Variants of a minibinder against a Zymomonas barrel protein

The starting design is a helical minibinder of 65 residues, and the predictions cannot settle on how it sits against its target, a stress responsive alpha-beta barrel domain protein from Zymomonas. All structures and binding effects here are computed, so experiments might show something different.

Target sequence: MMTSSSIEINNLLDNATIAARALLKEVGVEKFTSPDFHSGKLQHIVLFRFKKNVTEAERREVTKQFLELAKTSKRPDGQSVIVSIETGSQNSGENAGMDMDQGYIVTFNSEGDRNYYVGRPLVNDPAFFDAAHEQFKSFAGTFLEKAIVFDFKVANE

Starting design: SEEDYSENEKQSLKFARIALRLAKENGGKNVKDYIKAIKKIYEYLKENGLTKGQKELIKIMKEMQ

Predicted complex (target, then binder):
């Protein structure tokens, strides 16, 4: 048990992850990441807590590069993946923010666009995910102590 | 030349050059973390068979040392 971390990680998956894995297996990666897969407005909420040694300039660069994804995250045919990105610093006084520093709301037109954007760890074939986001994740990860993600389809239909 | 880089290579090199700039502005602080991030980008390019960008990433990592 001391060296079986990948097996233990798989056993601790939350329900949304289990469902997403099953769906990917059922429909295949091409459909799962297609722009019309499960159409409808989807909000992808990301909260970052930066490491203590991260400078203001580094924080600003992470946010700048996150916002640049609205322009650089494209499918191979040049279609944009992202509808919009909004961001802001934590300013709630409720003492319920779990020390998260910066928030982002990424809007998509479908689950397929979100799936293409997100890529790993669910979609691992580079032909079917967004390279700009993957490289941003590698860059941004050096500055993060924690990231929290919460996705939802907008419930106004 | 730079027009020989694929879009994936251009994006990867952009982030590596940003990391180099930040490392210099930071007086070399946290260089190990920047190199680790660039190594993940290197592995991505390797999976795509993109060798020109890999060579440039190695040069950038050496400049951080």
């Amino acid at each position: 048990m001391m060296t079986s971390s990948s097996i233990e990680i798989n056993n601790l998956l939350d329900n949304a992850t289990i469902a997403a894995r099953a769906l990917l297996k059922e429909v295949g990666v091409e459909k799962f990441t297609s722009p019309d897969f499960h159409s409808g407005k989807l909000q992808h909420i990301v909260l970052f807590r930066f490491k203590k040694n991260v400078t203001e300039a580094e924080r600003r660069e992470v946010t700048k590069q996150f916002l640049e994804l609205a322009k650089t995250s494209k499918r191979p045919d040049g279609q944009s993946v992202i509808v919009s990105i909004e961001t802001g610093s934590q300013n709630s006084g409720e003492n319920a923010g779990m020390d998260m520093d910066q928030g982002y709301i990424v809007t998509f037109n479908s689950e397929g666009d979100r799936n293409y954007y997100v890529g790993r760890p669910l979609v691992n074939d580079p032909a079917f995910f967004d390279a700009a986001h993957e490289q941003f994740k590698s860059f941004a990860g050096t500055f993060l102590e924690k990231a929290i993600v919460f996705d939802f389809k907008v419930a106004n239909e | 030349s730079e027009e020989d880089y694929s879009e994936n290579e251009k994006q990867s090199l952009k982030f590596a050059r940003i990391a180099l700039r930040l490392a210099k502005e930071n007086g070399g602080k946290n260089v190990k973390d920047y190199i680790k991030a660039i190594k993940k980008i290197y592995e991505y390019l390797k999976e795509n068979g993109l060798t020109k960008g890999q060579k440039e990433l190695i040069k950038i990592m050496k400049e951080m040392q």

Every change is made in the binder, and each variant is built from the best design so far and compared with it.

Q: Phe15His in the first helix and Ala37His in the second replace residues with no reliably placed contacts. Together they would impair predicted recognition of the target. True?

A: True, recognition is predicted to suffer, and the starting design stays. Both sites become more polar, but the binder still has no settled position, so contacts cannot explain the loss.

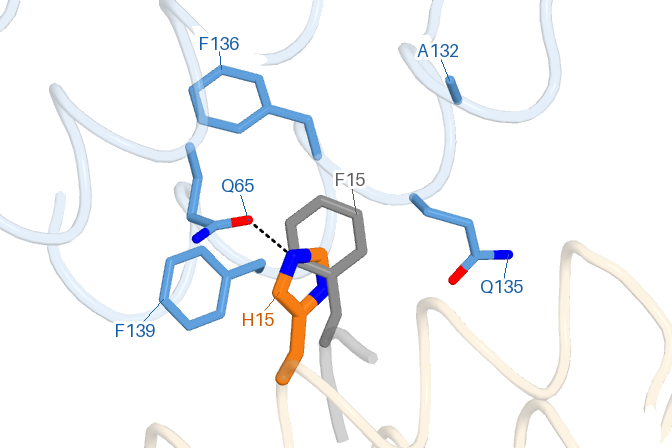
Phe15His, with the old side chain in gray, the new one in orange, and target residues Gln65, Ala132, Gln135, Phe136 and Phe139 in blue. In every panel, a dashed line is a polar contact in that particular model; only those that persist from model to model count as bonds in the text.

Q: The binder's Gln11 and Ile18, in the first helix, have no assignable partners. In what direction, if any, would Gln11Leu with Ile18His move predicted binding?

A: Downward, in the prediction, and both are dropped. One change removes a hydrogen-bonding amide and the other a hydrophobic side chain, but with the placement still uncertain, neither can be singled out.

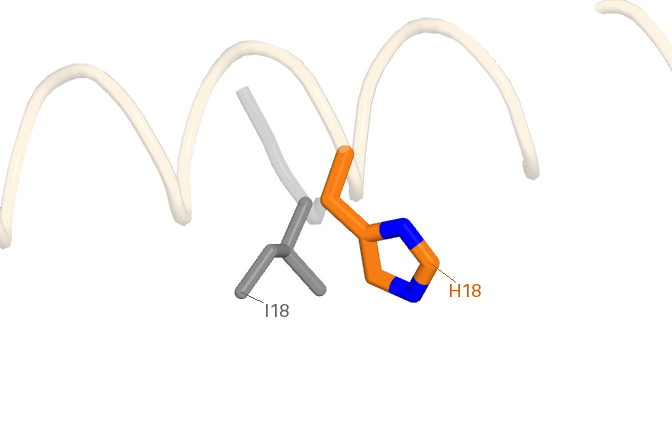
Ile18His, with the old binder laid onto the new pose and no target residue near enough to draw.

Q: Can you explain what Phe15Tyr alone does to predicted binding? The original ring in the first helix has no dependable contacts.

A: It impairs predicted binding and is set aside. Tyrosine adds only a hydroxyl to the ring, and no trustworthy interface emerges to show why that hurts.

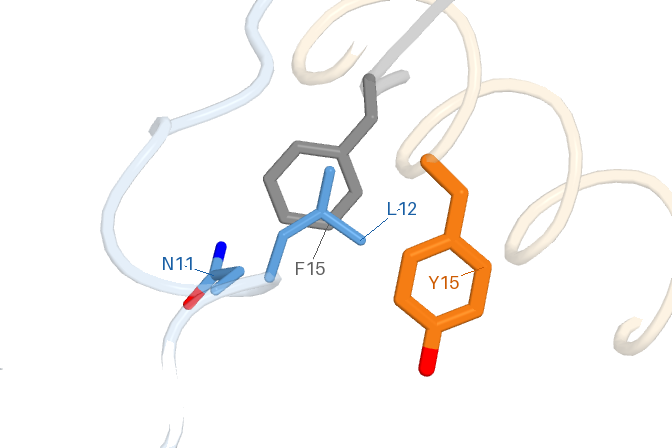
Phe15Tyr near target residues Asn11 and Leu12, with the old binder laid onto the new pose.

Q: What the binder's Tyr44 touches from the second helix is unclear. Does Tyr44Ile strengthen or weaken the modelled complex?

A: It does neither, as the prediction is about the same, and the starting design stays. Trading an aromatic ring for a branched aliphatic side chain leaves the docking unresolved.

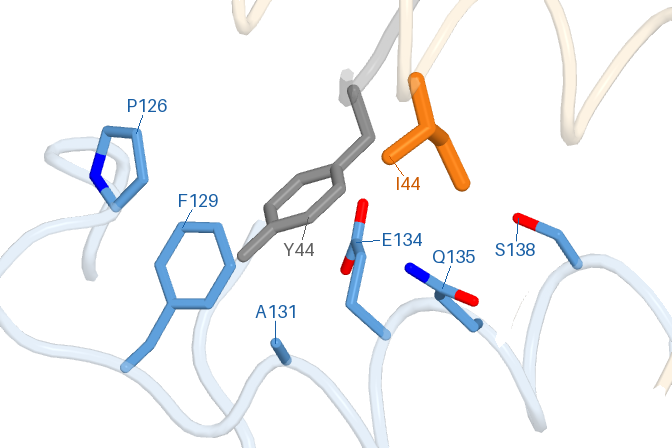
Tyr44Ile with target residues Pro126, Phe129, Ala131, Glu134, Gln135 and Ser138.

Q: Tyr34Lys replaces a second-helix residue whose partners are unknown. It would impair predicted recognition. True?

A: True, predicted recognition is impaired, so the tyrosine remains. A flexible, charged chain replaces a broad ring, but no reliable contacts account for the result.

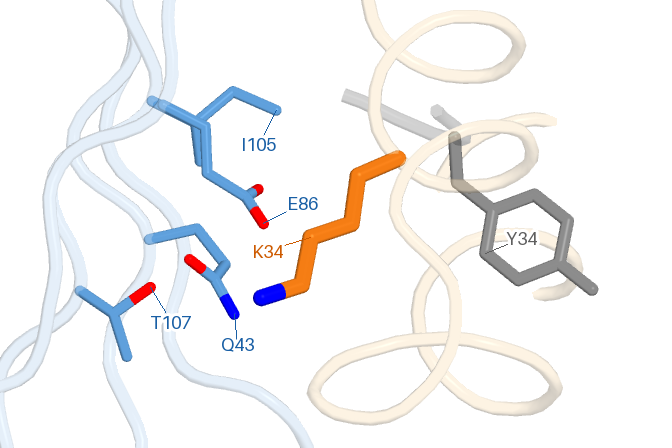
Tyr34Lys near target residues Gln43, Glu86, Ile105 and Thr107, with the old binder laid onto the new pose.

Q: The binder's Lys40 and Ile41 are second-helix neighbors without established contacts. Which way, if any, would Lys40Tyr with Ile41Val move predicted binding?

A: Predicted binding moves downward, and neither is kept. The pair removes a positive charge and shortens a hydrophobic side chain. The binder remains unplaced, leaving the cause open.

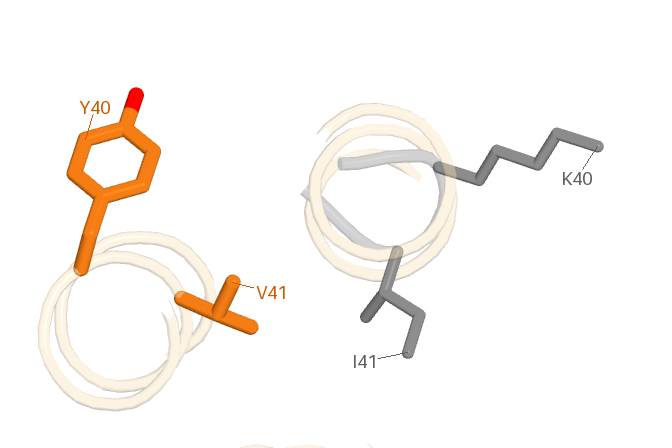
Lys40Tyr and Ile41Val, with the old binder laid onto the new pose and no target residue within drawing range.

Q: The binder's Ala19, in the first helix, has no definite partner. What does Ala19Phe do to predicted binding?

A: It impairs predicted binding and is set aside. The much larger hydrophobic side chain does not give the binder a definite seat, so there are no contacts to interpret.

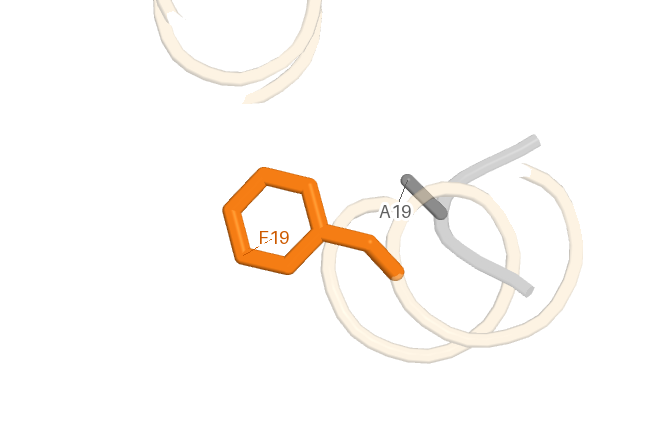
Ala19Phe, with the old binder laid onto the new pose and no target residue close enough to show.

Q: Does Lys14Glu, at a first-helix position with undetermined contacts, strengthen or weaken the modelled complex?

A: It weakens the modelled complex, and the starting design stays. The charge is reversed, but the docking is too uncertain to tie the loss to any target residue.

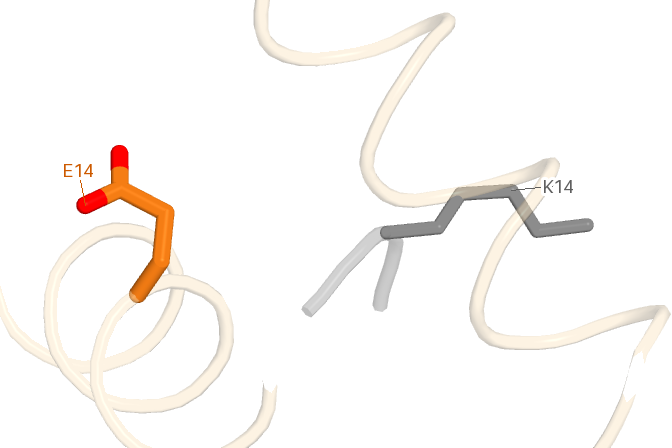
Lys14Glu, with the old binder laid onto the new pose and no target residue near enough to draw.

Q: Phe15Tyr and Ala19Phe are now combined, one helical turn apart, where neither original residue has dependable contacts. The pair would impair predicted recognition. True?

A: Not true; predicted recognition improves greatly, and this becomes the best design so far. The binder now has a defined seat. Its Tyr15 rests against the target's Gln65, Gln135, Phe136 and Phe139, while its Phe19 meets the target's Phe139, Thr142 and Phe143.

Each change was harmful alone, so the gain belongs to the combination. The rings project from the same helical face and probably cover the target's aromatic patch together, with the tyrosine hydroxyl suiting the glutamines at its edge.

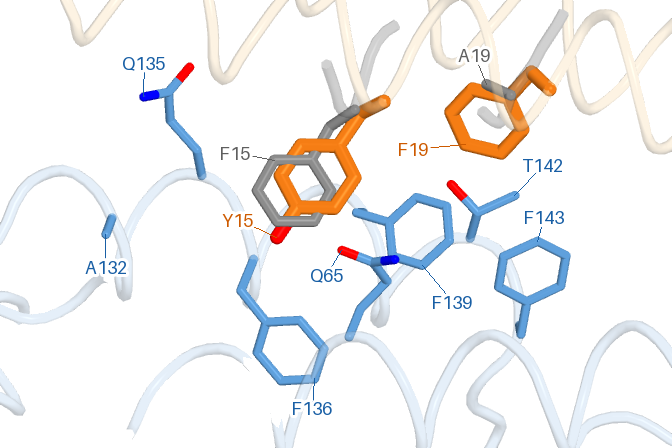
Phe15Tyr and Ala19Phe with target residues Gln65, Ala132, Gln135, Phe136, Phe139, Thr142 and Phe143.

Q: The binder's Asn30, in the second helix, hydrogen-bonds to the target's Glu58. In what direction, if any, would Asn30His move predicted binding?

A: Upward, in the prediction, and the change is carried forward. Histidine bonds to the same glutamate. Its ring may present the donor more favorably, but the unchanged partner does not explain the gain.

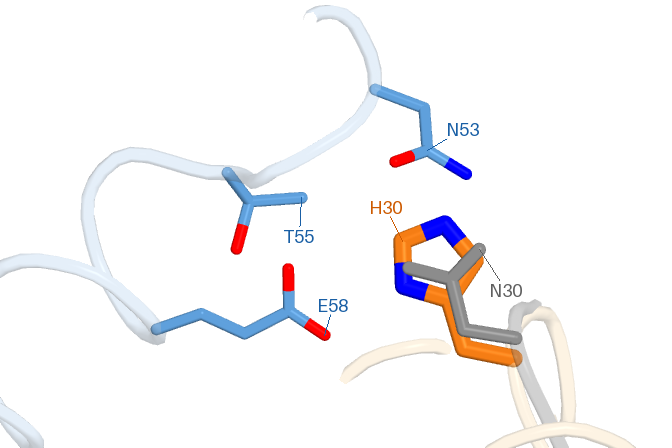
Asn30His with target residues Asn53, Thr55 and Glu58.

Q: The binder's Asn48, in the second helix, makes no lasting contact with the target. Can you explain what Asn48Arg does to predicted binding?

A: It enhances predicted binding and joins the best design so far. Arginine forms a salt bridge with the target's Glu134. Its length and positive charge likely let it engage an acid that the short, neutral asparagine could not.

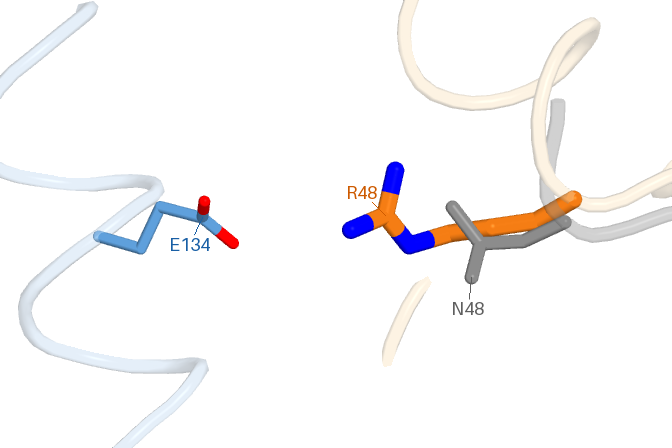
Asn48Arg with target residue Glu134.

Q: In the first helix, the binder's Tyr15 lies against target residues Gln65, Gln135, Phe136 and Phe139, while its Asn26 only grazes the target's Glu58. Does Tyr15Met with Asn26His strengthen or weaken the modelled complex?

A: It weakens the modelled complex severely, and both changes are dropped. The binder no longer docks in a reliable way. Losing the well-surrounded ring is the likelier cause, since methionine has neither its flat face nor its hydroxyl, though Asn26His may contribute.

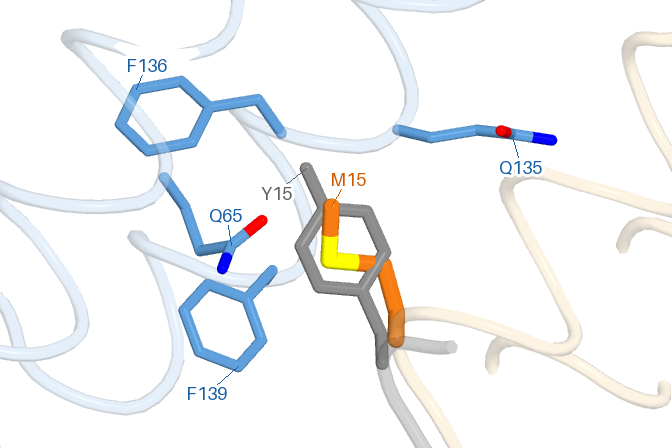
Tyr15Met with target residues Gln65, Gln135, Phe136 and Phe139.

Q: The binder's Arg21, in the first helix, forms a salt bridge with the target's Glu61, and its Ala37, in the second, sits against the target's Thr142. Arg21Leu with Ala37Leu would impair predicted recognition. True?

A: True, predicted recognition is greatly impaired, and neither is kept. Leu21 hardly reaches the glutamate, while Leu37 still meets the threonine. The binder's Leu22 and Asn26 gain contacts with the target's Ala57 and Thr55, respectively. However, its Gln11 stops packing against the target's Ala132, and its Ser12 loses hydrogen bonding to the target's Gln135. The missing salt bridge, the extra bulk at position 37, or both may unsettle the fit.

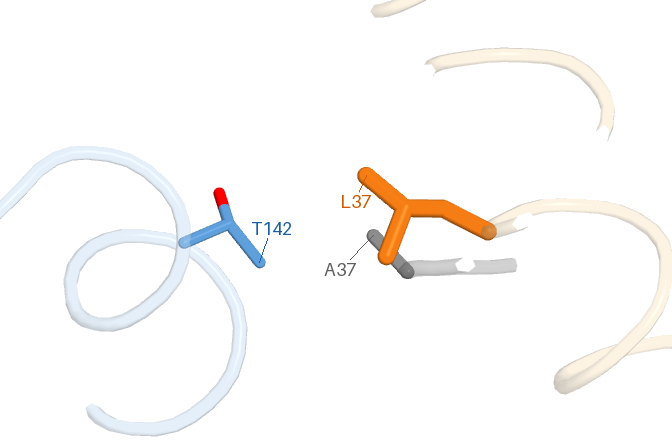
Ala37Leu with target residue Thr142.

Q: The binder's Lys14 hydrogen-bonds to the target's Gln65. Its His30 lies against the target's Asn53 and bonds to that residue's backbone and to the target's Glu58. Which way, if any, would Lys14Tyr with His30Ser move predicted binding?

A: Predicted binding moves sharply downward, and the pair is discarded. Tyr14 keeps a hydrogen bond to the glutamine and also packs against it, but Ser30 merely brushes the glutamate, and the binder shifts. Serine may be too short to replace histidine, or the tyrosine's bulk may force the move.

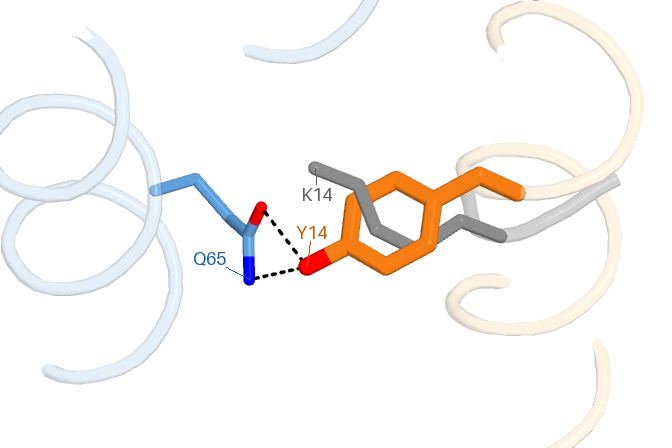
Lys14Tyr with target residue Gln65.

Q: The binder's Phe19 nestles against the target's Phe139, Thr142 and Phe143. What does Phe19Pro do to predicted binding?

A: It impairs predicted binding severely, so phenylalanine stays. The binder loses its defined position. Proline removes the aromatic ring and cannot donate a backbone hydrogen bond, so it probably damages both the interface and the first helix.

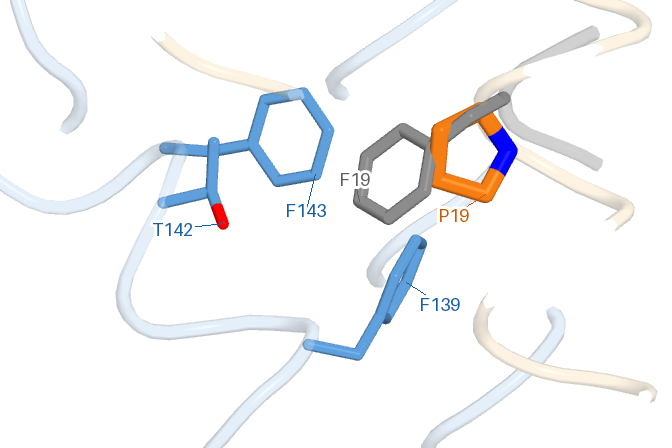
Phe19Pro with target residues Phe139, Thr142 and Phe143.

Q: The binder's Ile18 touches the target's Glu61, Gln65 and Phe139, and its Arg48 pairs with the target's Glu134. Does Ile18Val with Arg48Met strengthen or weaken the modelled complex?

A: It weakens the modelled complex and is not kept. The shorter valine loses the glutamine while retaining the other partners, and the uncharged methionine finds no steady contact. The binder's Arg21 also ends up near the target's Lys64, a like charge. Thinner packing and poorer charge pairing could both contribute.

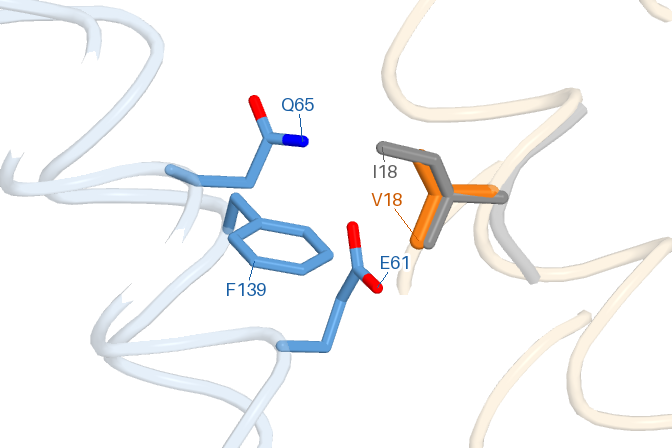
Ile18Val with target residues Glu61, Gln65 and Phe139.

Q: The binder's Tyr44 now leans on the target's Gln135. Tyr44Asn would impair predicted recognition. True?

A: True, predicted recognition is impaired, and the change is dropped. Asparagine makes no persistent contact, and the backbone hydrogen bond between the binder's Ser12 and the target's Gln135 disappears. A small polar side chain seems to offer too little packing surface here.

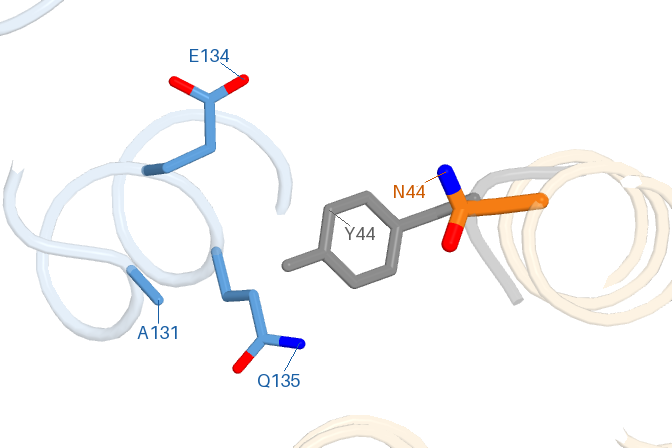
Tyr44Asn with target residues Ala131, Glu134 and Gln135.

Q: The binder's Lys14 bonds to the target's Gln65, and its Tyr44 rests on the target's Gln135. In what direction, if any, would Lys14Thr with Tyr44Ile move predicted binding?

A: Upward, in the prediction, making this the best design so far. Thr14 only skims its glutamine, while Ile44 packs against the target's Glu134 as well as Gln135. The binder's Asn8 gains a backbone hydrogen bond with the target's Gln135, and its Leu22 and Tyr34 settle against the target's Phe143 and Thr142, respectively. Its Ser12 gives up a hydrogen bond to the target's Gln135, as do its His30 and Tyr34 to the target's Glu58.

The added packing may outweigh the lost bonds. Tyr44Ile alone made little difference in the unplaced starting design, but neither change is isolated in this setting, so the credit goes to the pair.

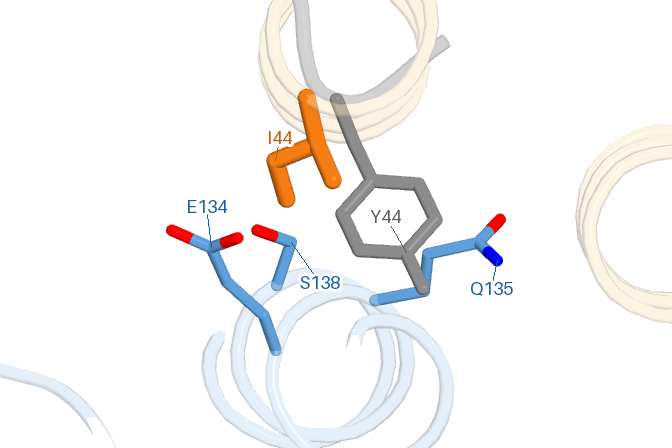
Tyr44Ile with target residues Glu134, Gln135 and Ser138, the old binder laid onto the new pose.

Q: The binder's Gln11 packs against the target's Ala132 and Gln135, hydrogen-bonding to the alanine's backbone and to the glutamine. Can you explain what Gln11Val does to predicted binding?

A: It greatly impairs predicted binding and is rejected. Valine keeps only the packing against the target's Gln135. The binder's Ser12 and Tyr34 regain their hydrogen bonds, and Tyr34 reaches the target's Phe143, but the binder's Leu22 and Ile41 lose touch with the target's Phe143 and Gln135, respectively. Glutamine's reach and amide probably secure this end of the helix in a way that short, nonpolar valine cannot.

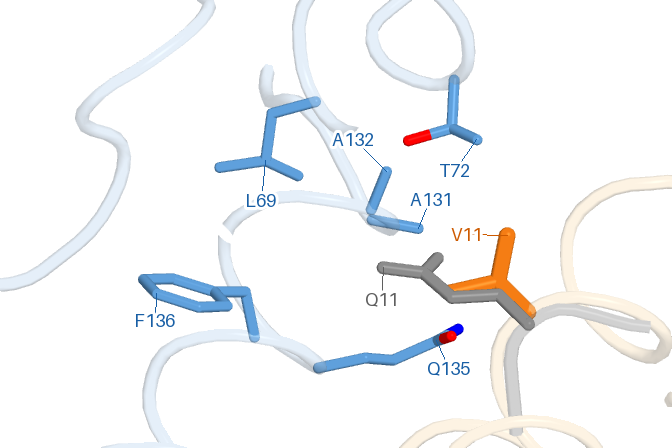
Gln11Val with target residues Leu69, Thr72, Ala131, Ala132, Gln135 and Phe136.

The best design overall carries Lys14Thr, Phe15Tyr, Ala19Phe, Asn30His, Tyr44Ile and Asn48Arg. It is predicted to bind far better than the starting design, with a confidently modelled interface.

Final design: SEEDYSENEKQSLTYARIFLRLAKENGGKHVKDYIKAIKKIYEILKERGLTKGQKELIKIMKEMQ

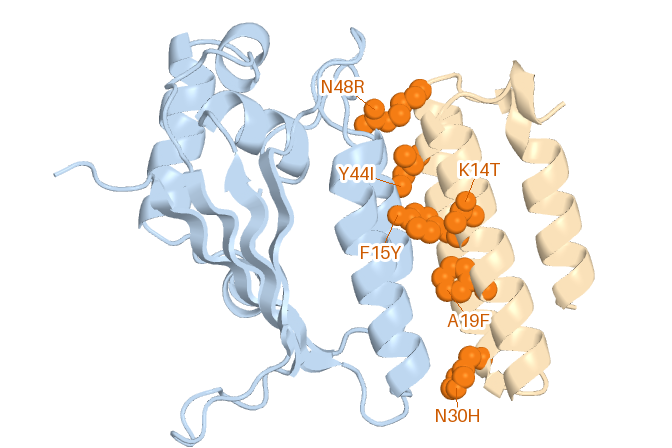
The whole final complex, with the target in pale blue, the binder in pale orange, and side chains that differ from the start as orange spheres.

The predictions favor a binder that covers the target's helical patch of Phe136, Phe139 and Phe143 with tyrosine at position 15 and phenylalanine at 19 together, flanked by the binder's hydrophobic Ile18 and Leu22. Around the target's Gln135, they favor a hydrogen-bonding glutamine at binder position 11 and substantial nonpolar side chains at 41, 44 and 45, with isoleucine at 44 accompanied by threonine at 14. At the edges they favor complementary charges: the binder's Arg21, Arg48 and Glu47 face the target's Glu61, Glu134 and Arg120, respectively. Histidine is preferred to asparagine at binder position 30, although its hydrogen bond does not persist in the final design.

The predictions argue against proline at binder position 19, valine at 11 and a small polar residue at 44. On the less direct evidence of paired changes, they also disfavor removing the ring at 15 or either salt-bridging arginine, shrinking 18 or 30, and adding bulk at 14 or 37.